# Tuning an antibody against the terminase small subunit

A lysine sits beside a glutamate near the start of a helix in the terminase small subunit, presenting opposite charges side by side. An antibody Fv covers this pair, the helix beyond it and part of the preceding loop. All structures here are computer models, and every effect on binding is predicted from them, not measured.

Target: MSRKMSIEKQDVAIQLEYERLRQTLSGISAEKLAAADNLIQRCAFMTITLQILEDEVKSKGPTILMHNGKQTMRVENPAQKSYNTMINRYTAAMDKLLSLLPRESAIMPADPNKESDGFDDFVEERGE

Starting antibody: VH: QVQLVQSGAEVKKPGASVKVSCKASGYTSTPYLIHWVRQAPGQGLEWMGYIFFPSGKAKYNEKFKGKATMTSDTSASTAYMELSSLRSDDTAVYYCARDDINEFEKDIYWGQGTTVTVSS VL: DIVMTQSPSTLSASVGDRVTITCKASQSIDYGVAWYQQKPGKAPKLLISDADNLQSGVPSRFSGSGSGTEFTLTISSLQPDDFATYFCQQDYAFPYTFGQGTKLEIK

Co-folded model of the target and the binder:
């Protein structure tokens, strides 16, 4: 099943994600939030674009058949290639955005025990 | 689960205004979109516009600019739509609907509708 | 504005019948069609999104198809609970627009 999000639906989805990210960052200073605004816009855009690429890869698979005259070969799906590149940039952008939060913020990396002082704080309290 | 509860039926005279409310109840943790849709008696559905929560940013169908004003009260989780200079052809059921468009599967939750009757 | 034209306006059928409702868009809208069911006095209920994506909790006898300018809603085996009015709606471009509706009457 191929999902194709219209420009209008994409704009709405990007705006909702932008607002979610601003809400998540609402605890930082107004100056920092204003300075981060363009990065938040880029993150919101990438979030929606990654979802579209994921749907394309689910629909057609990570490789596709390419016919060149009498030859048929399996090549990487261009959507998979674009996805692999964007996810790295997305991760870097999100890491920078989340670094603006105090360490005790509600926004956590997917694995706070490896990235934050969650478990380490607990161990330090017990005299590690 | 999300529920949208709208204000009660209204009867108005031509030239008056009315303000319909749409309160979200249940769990709501992320930004969302509220659509306003109307349905005149015995007729189809007509999309009026939408408003974002919590920002209050709104987009209107040109047909309803100057007629409808959409606002929000984020502390009350309530969207409002005010209709001004009412005419008899504004008689309709007015629905609000919440749209969580960030999912590939479209989740949409409808209010029960508010009947507005405009008669002299 | 994109005009959505439904046919037929009224459809009578018996329980067990296969029913098809058609919706035509005034321009290409790719897959940007939703189908709604509405019973008297009730809010519309979303059945199908993105032309063919069946919503959770909707019986599998409902299906959608089409792309571009022509779309169909099919009920494979009509049940008594399916008596209602059906609307297509495009969400491809602002303002979103609805078809005029198809009243499905059970014989």
């Amino acid at each position: 099943m191929s999902r194709k999000m219209s420009i209008e639906k994409q704009d709405v989805a990007i705006q909702l994600e932008y607002e979610r990210l601003r809400q998540t960052l609402s605890g930082i200073s107004a100056e920092k939030l204003a300075a981060a605004d363009n990065l938040i816009q880029r993150c919101a855009f990438m979030t929606i674009t990654l979802q579209i690429l994921e749907d394309e890869v689910k629909s057609k698979g990570p490789t596709i058949l390419m016919h060149n005259g009498k030859q048929t070969m399996r090549v990487e799906n261009p959507a998979q290639k674009s996805y692999n590149t964007m996810i790295n940039r997305y991760t870097a952008a999100m890491d920078k955005l989340l670094s603006l939060l105090p360490r005790e913020s509600a926004i956590m990396p997917a694995d706070p025990n490896k990235e934050s002082d969650g478990f380490d704080d607990f161990v330090e309290e017990r005299g590690e | 689960q999300v529920q949208l509860v709208q204000s009660g039926a209204e009867v108005k005279k031509p030239g008056a205004s009315v303000k319909v409310s749409c309160k979200a109840s249940g769990y709501t943790s992320t930004p969302y979109l509220i659509h306003w849709v109307r349905q005149a008696p015995g007729q189809g559905l007509e999309w009026m516009g939408y408003i974002f929560f919590p920002s209050g940013k709104a987009k209107y169908n040109e047909k309803f600019k100057g007629k409808a004003t959409m606002t929000s009260d984020t502390s009350a989780s309530t969207a409002y739509m005010e209709l001004s200079s009412l005419r008899s052809d504004d008689t309709a059921v007015y629905y609000c609907a919440r749209d969580d468009i960030n999912e590939f599967e479209k989740d949409i939750y409808w209010g029960q509708g508010t009947t507005v009757t405009v008669s002299s | 504005d994109i005009v959505m034209t439904q046919s037929p306006s009224t459809l009578s059928a018996s329980v067990g019948d296969r029913v098809t409702i058609t919706c035509k868009a005034s321009q290409s809208i790719d897959y940007g069609v939703a189908w709604y069911q509405q019973k008297p006095g009730k809010a519309p209920k979303l059945l199908i999104s993105d032309a063919d994506n069946l919503q959770s909790g909707v019986p599998s006898r409902f299906s959608g198809s089409g792309s571009g300018t022509e779309f169909t809603l099919t009920i494979s085996s009509l049940q008594p609970d399916d008596f209602a009015t059906y609307f297509c709606q495009q969400d491809y471009a602002f303002p979103y627009t609805f078809g005029q509706g198809t009243k499905l009457e059970i014989k």

Numbering runs sequentially along each chain, not by an antibody scheme. Antibody residues are marked heavy or light; all others belong to the target.

At the start, light D50 and light D91 form salt bridges with K9, while heavy Y50 and heavy K59 engage E8. Farther along the helix, heavy F52 lies across V12, Q15, L16 and E19.

## 1. Light Y92E and light Y96W

In CDR-L3, light Y92 rests against S6 and light Y96 against E8. What happens when they become glutamate and tryptophan?

The prediction hardly moves, and neither edit is kept. Both new residues touch the same partners as the old ones, which may explain the tie, although heavy I101 loses contact with L16.

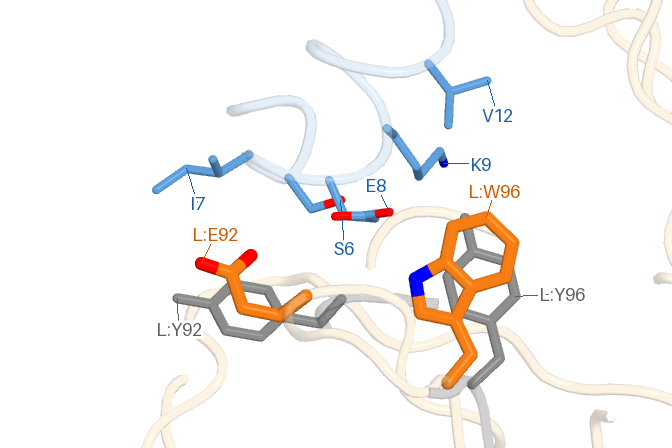
Light Y92E and light Y96W, with old side chains in gray, new ones in orange and target S6, I7, E8, K9 and V12 in blue. In every panel, a dashed line is a polar contact in that particular model; the text follows the consensus of the predictions, so the two can differ.

## 2. Light G32N

Light G32 in CDR-L1 has no steady contact with the target. What does an asparagine do here?

The mutant comes out ahead in the prediction and becomes the best design so far. Light N32 hydrogen-bonds to K9, probably supplying another acceptor for the lysine's charged amino group. Elsewhere, light D50 gains a backbone hydrogen bond with R3, and heavy I101 leaves A13.

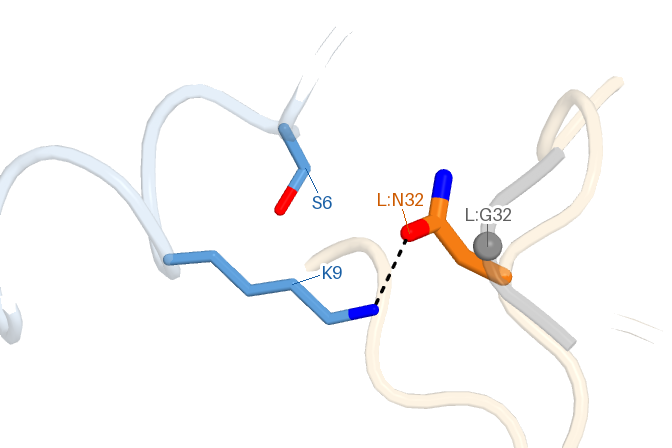
Light G32N beside target S6 and K9.

## 3. Heavy I101G

Heavy I101 in CDR-H3 leans on V12 and L16. How does the design respond to losing this side chain?

It is predicted to bind more tightly, so the glycine is carried forward. Heavy G101 only grazes L16. Light Y96 gains a hydrogen bond to E8, while heavy Y50 and heavy S55 lose their snug fit against V12 and E19, respectively. Removing a branched side chain may let the loops settle more comfortably, even at the cost of hydrophobic contact.

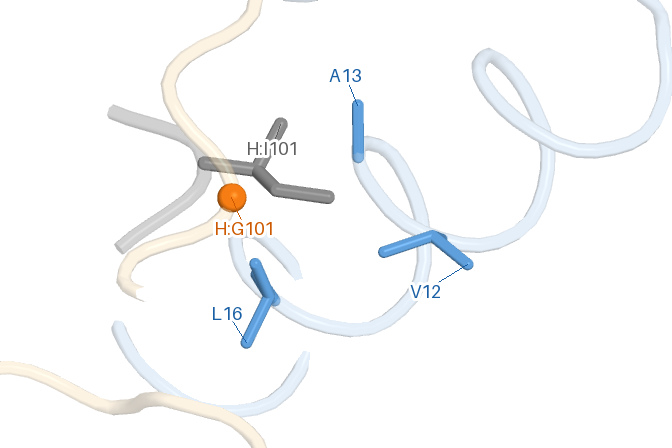
Heavy I101G with target V12, A13 and L16.

## 4. Heavy E103L

Heavy E103, also in CDR-H3, lies against K9 and forms a salt bridge with it. What follows from swapping it for leucine?

Predicted binding stays about level, and the glutamate remains. The leucine nestles among M5, K9, A13 and I52, and other heavy-chain packing increases, but the salt bridge disappears, as does the hydrogen bond from light Y96 to E8. Nonpolar gains seem to offset polar losses.

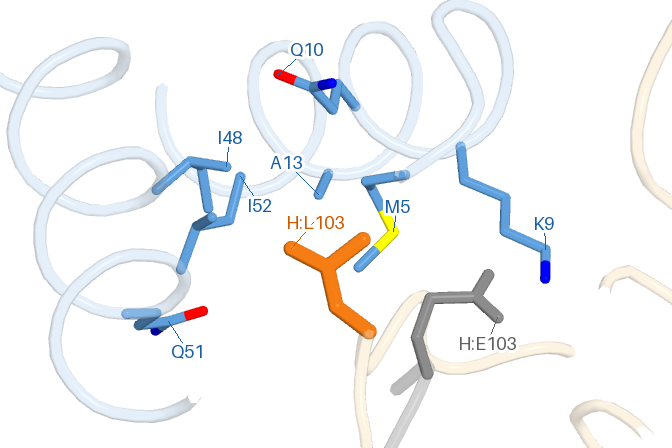
Heavy E103L among target residues including M5, K9, A13 and I52.

## 5. Light N32L and light A93Y

Light N32 hydrogen-bonds to K9, and light A93 in CDR-L3 just brushes E8. How do leucine and tyrosine compare?

This mutant falls behind in the prediction and is set aside. Light L32 still touches K9 but its side chain cannot hydrogen-bond, and light Y93 presses against E8. Depriving the lysine of a polar partner is a plausible cause, though the effects of the two edits cannot be separated.

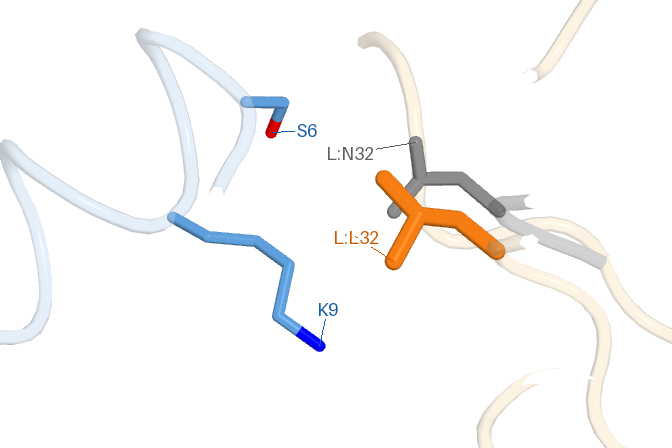
Light N32L next to target S6 and K9.

## 6. Heavy S55K and heavy D100M

Heavy S55 in CDR-H2 makes side-chain and backbone hydrogen bonds with E19, while heavy D100 in CDR-H3 scarcely reaches L16. What if they become lysine and methionine?

Weaker binding is predicted, and both edits are dropped. The lysine lies against E19 without a hydrogen bond or salt bridge, and the methionine only skims L16. Heavy L33 loses L16, and heavy P54 loses E19 and Q23. These losses may outweigh new contacts from heavy F104 to M5 and Q51, but neither edit can be blamed alone.

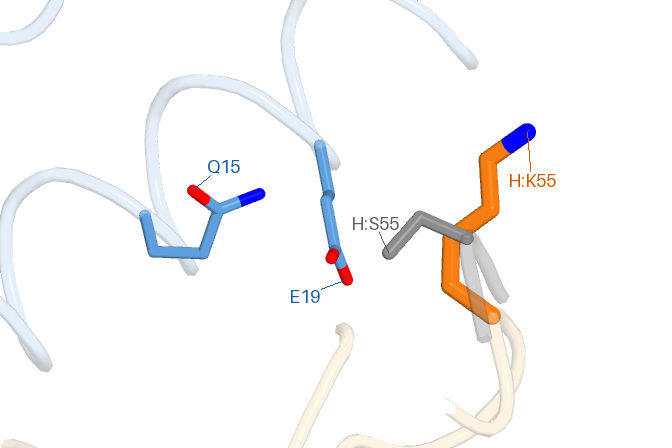
Heavy S55K with target Q15 and E19.

## 7. Light Y31W

Light Y31 in CDR-L1 sits against R3. Does a larger ring make a difference?

Not appreciably in the prediction, so tyrosine stays. Tryptophan meets the same arginine, suggesting that either aromatic face serves.

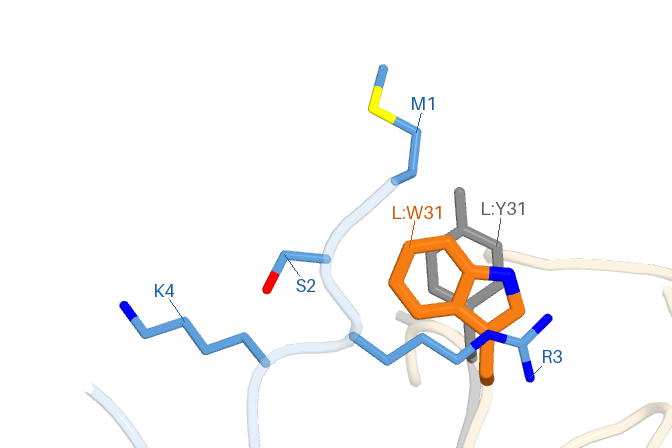
Light Y31W alongside target M1, S2, R3 and K4.

## 8. Heavy S29T

Heavy S29 in CDR-H1 makes glancing contact with Q23. What does threonine's extra methyl group change?

The mutant roughly ties with the best design so far in the prediction and is not kept. Its contact with Q23 is just as faint, so the methyl probably has little to engage.

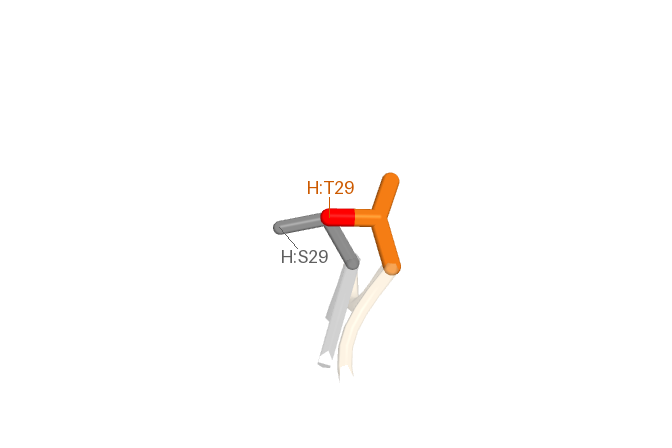
Heavy S29T, with no target residue near enough to be drawn.

## 9. Heavy Y32D and light Y31F

Heavy Y32 in CDR-H1 grazes L16, and light Y31 rests on R3. How do aspartate and phenylalanine fare in their places?

The pair is predicted to bind more weakly and is discarded. Both local contacts persist, but heavy P54 loses E19 and Q23, and heavy S55 loses its backbone hydrogen bond with E19. A negative charge near hydrophobic L16 may be unfavorable, though this mutant alone cannot establish that.

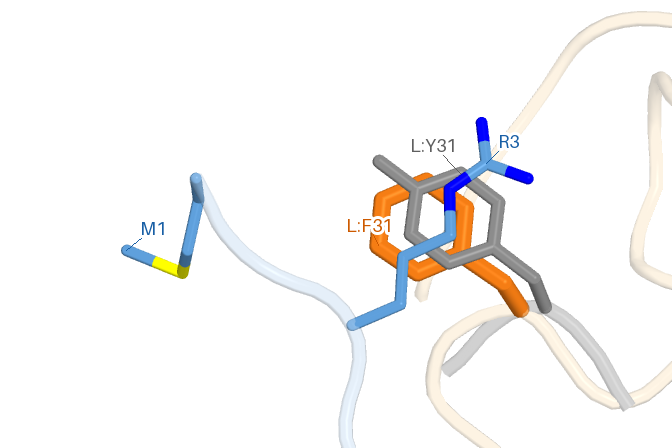
Light Y31F with target M1 and R3.

## 10. Heavy Y32A and light Y31F

Starting again from heavy Y32 at the edge of L16 and light Y31 against R3, what if alanine accompanies the phenylalanine?

Predicted binding is essentially unchanged, and both tyrosines stay. Heavy A32 brushes L16, and light F31 touches M1 as well as R3. This mutant differs from the previous one only at heavy position 32, which points to aspartate as the liability there. Heavy P54 loses its contacts in both, so that loss does not explain the difference.

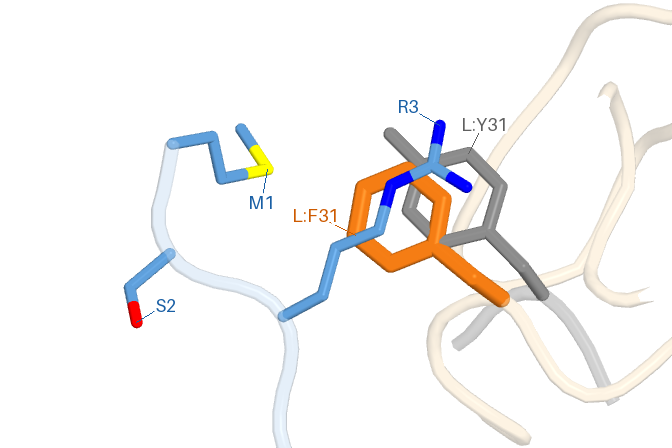
Light Y31F near target M1, S2 and R3.

## 11. Heavy P54T and heavy F104T

Heavy P54 in CDR-H2 fits against E19 and Q23, while heavy F104 in CDR-H3 now only skims target D55. What comes of threonine at both positions?

The prediction puts this mutant ahead, and both edits are carried forward. Heavy T54 makes only faint contact with E19 and Q23, and heavy T104 has no steady partner. Heavy S55 trades its backbone hydrogen bond with E19 for closer packing, and heavy K57 loses a hydrogen bond to Q15. These contacts do not explain the gain, and neither edit can take sole credit.

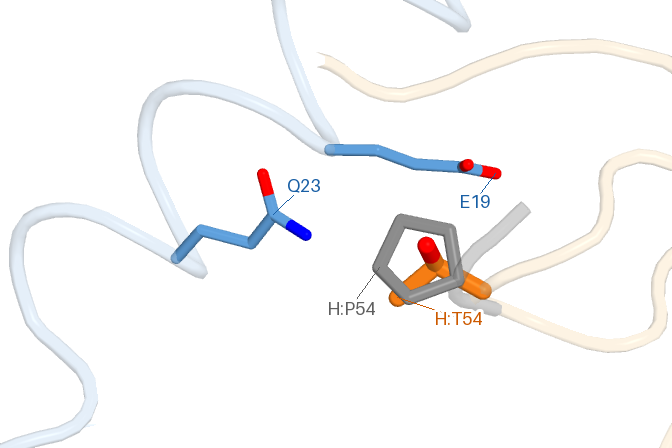
Heavy P54T beside target E19 and Q23.

## 12. Light A93V and light F94L

Light A93 and light F94 in CDR-L3 both lie at the fringe of E8. What do valine and leucine bring?

They leave the prediction about where it was and are not adopted. Light L94 settles against E8, while light V93 makes no lasting contact. Heavy T54 gains a hydrogen bond to Q23, perhaps helping to offset the loss of the heavy K59 salt bridge with E8 and the light Y92 backbone hydrogen bond with S6.

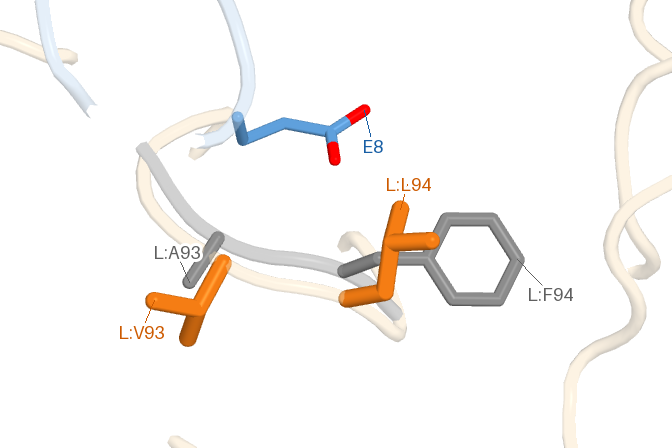
Light A93V and light F94L with target E8.

## 13. Light D91Q

Light D91 in CDR-L3 sits against K9 in a salt bridge. What is the effect of a neutral glutamine?

The mutant comes out behind in the prediction, so aspartate is retained. Glutamine hardly reaches S6 or K9, and neighboring E8 loses its polar bonds with heavy Y50, heavy K59 and light Y96. The aspartate likely both complements the lysine's charge and helps position this end of the helix.

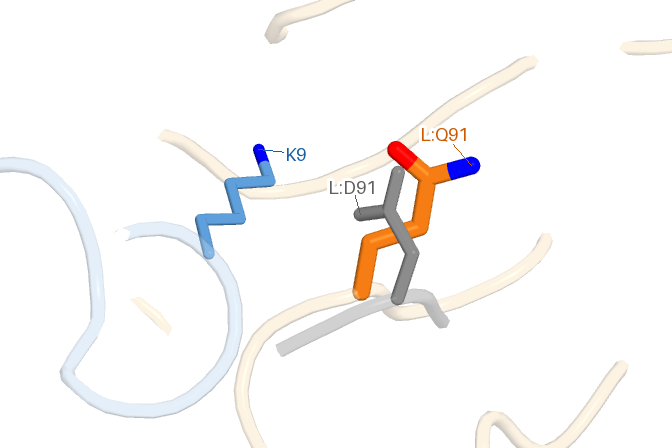
Light D91Q next to target K9.

## 14. Light F94L

Light F94 makes only marginal contact with E8. What does leucine do without the accompanying valine?

Predicted binding is much the same, and phenylalanine stays. Once more the leucine rests against E8 and heavy K59 loses its salt bridge, suggesting a roughly even trade.

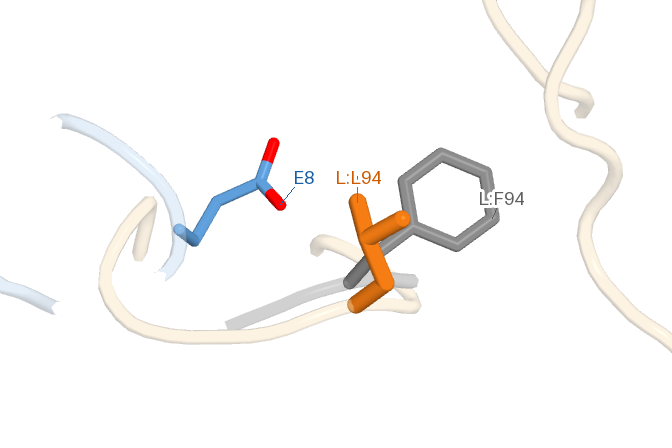
Light F94L beside target E8.

## What the target favors

The best design overall carries light G32N, heavy I101G, heavy P54T and heavy F104T, and it comes out far ahead of the start in the prediction.

Final antibody: VH: QVQLVQSGAEVKKPGASVKVSCKASGYTSTPYLIHWVRQAPGQGLEWMGYIFFTSGKAKYNEKFKGKATMTSDTSASTAYMELSSLRSDDTAVYYCARDDGNETEKDIYWGQGTTVTVSS VL: DIVMTQSPSTLSASVGDRVTITCKASQSIDYNVAWYQQKPGKAPKLLISDADNLQSGVPSRFSGSGSGTEFTLTISSLQPDDFATYFCQQDYAFPYTFGQGTKLEIK

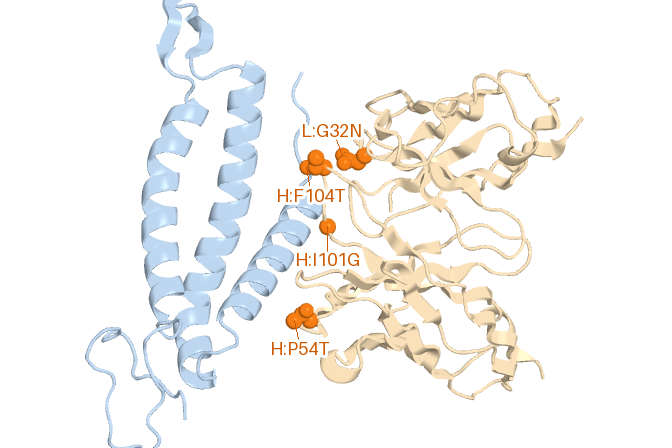
The whole final complex, with the target in pale blue, the antibody in pale orange and side chains that differ from the start as orange spheres.

In this confidently modelled interface, the predictions favor acidic and polar partners around K9: light D50, light D91 and heavy E103 for salt bridges, and light N32 for a hydrogen bond. E8 takes hydrogen bonds from heavy Y50 and light Y96, plus a salt bridge from heavy K59. The heavy E103 and heavy K59 bridges both appear exchangeable for nonpolar contact.

Along the helix, nonpolar heavy L33 and heavy F52 cover V12 and L16, heavy P31 meets E19, R20 and Q23, and small, polar heavy S55 hydrogen-bonds to E19. On the target's loop, R3 pairs with light D52 and an aromatic ring at light position 31, while light Y92 holds S6.

The predictions also favor glycine over isoleucine at heavy 101 and, as a pair, threonines at heavy 54 and 104. They argue against glutamine at light 91, aspartate at heavy 32, and the paired edits that remove the hydrogen bonds of light N32 or heavy S55.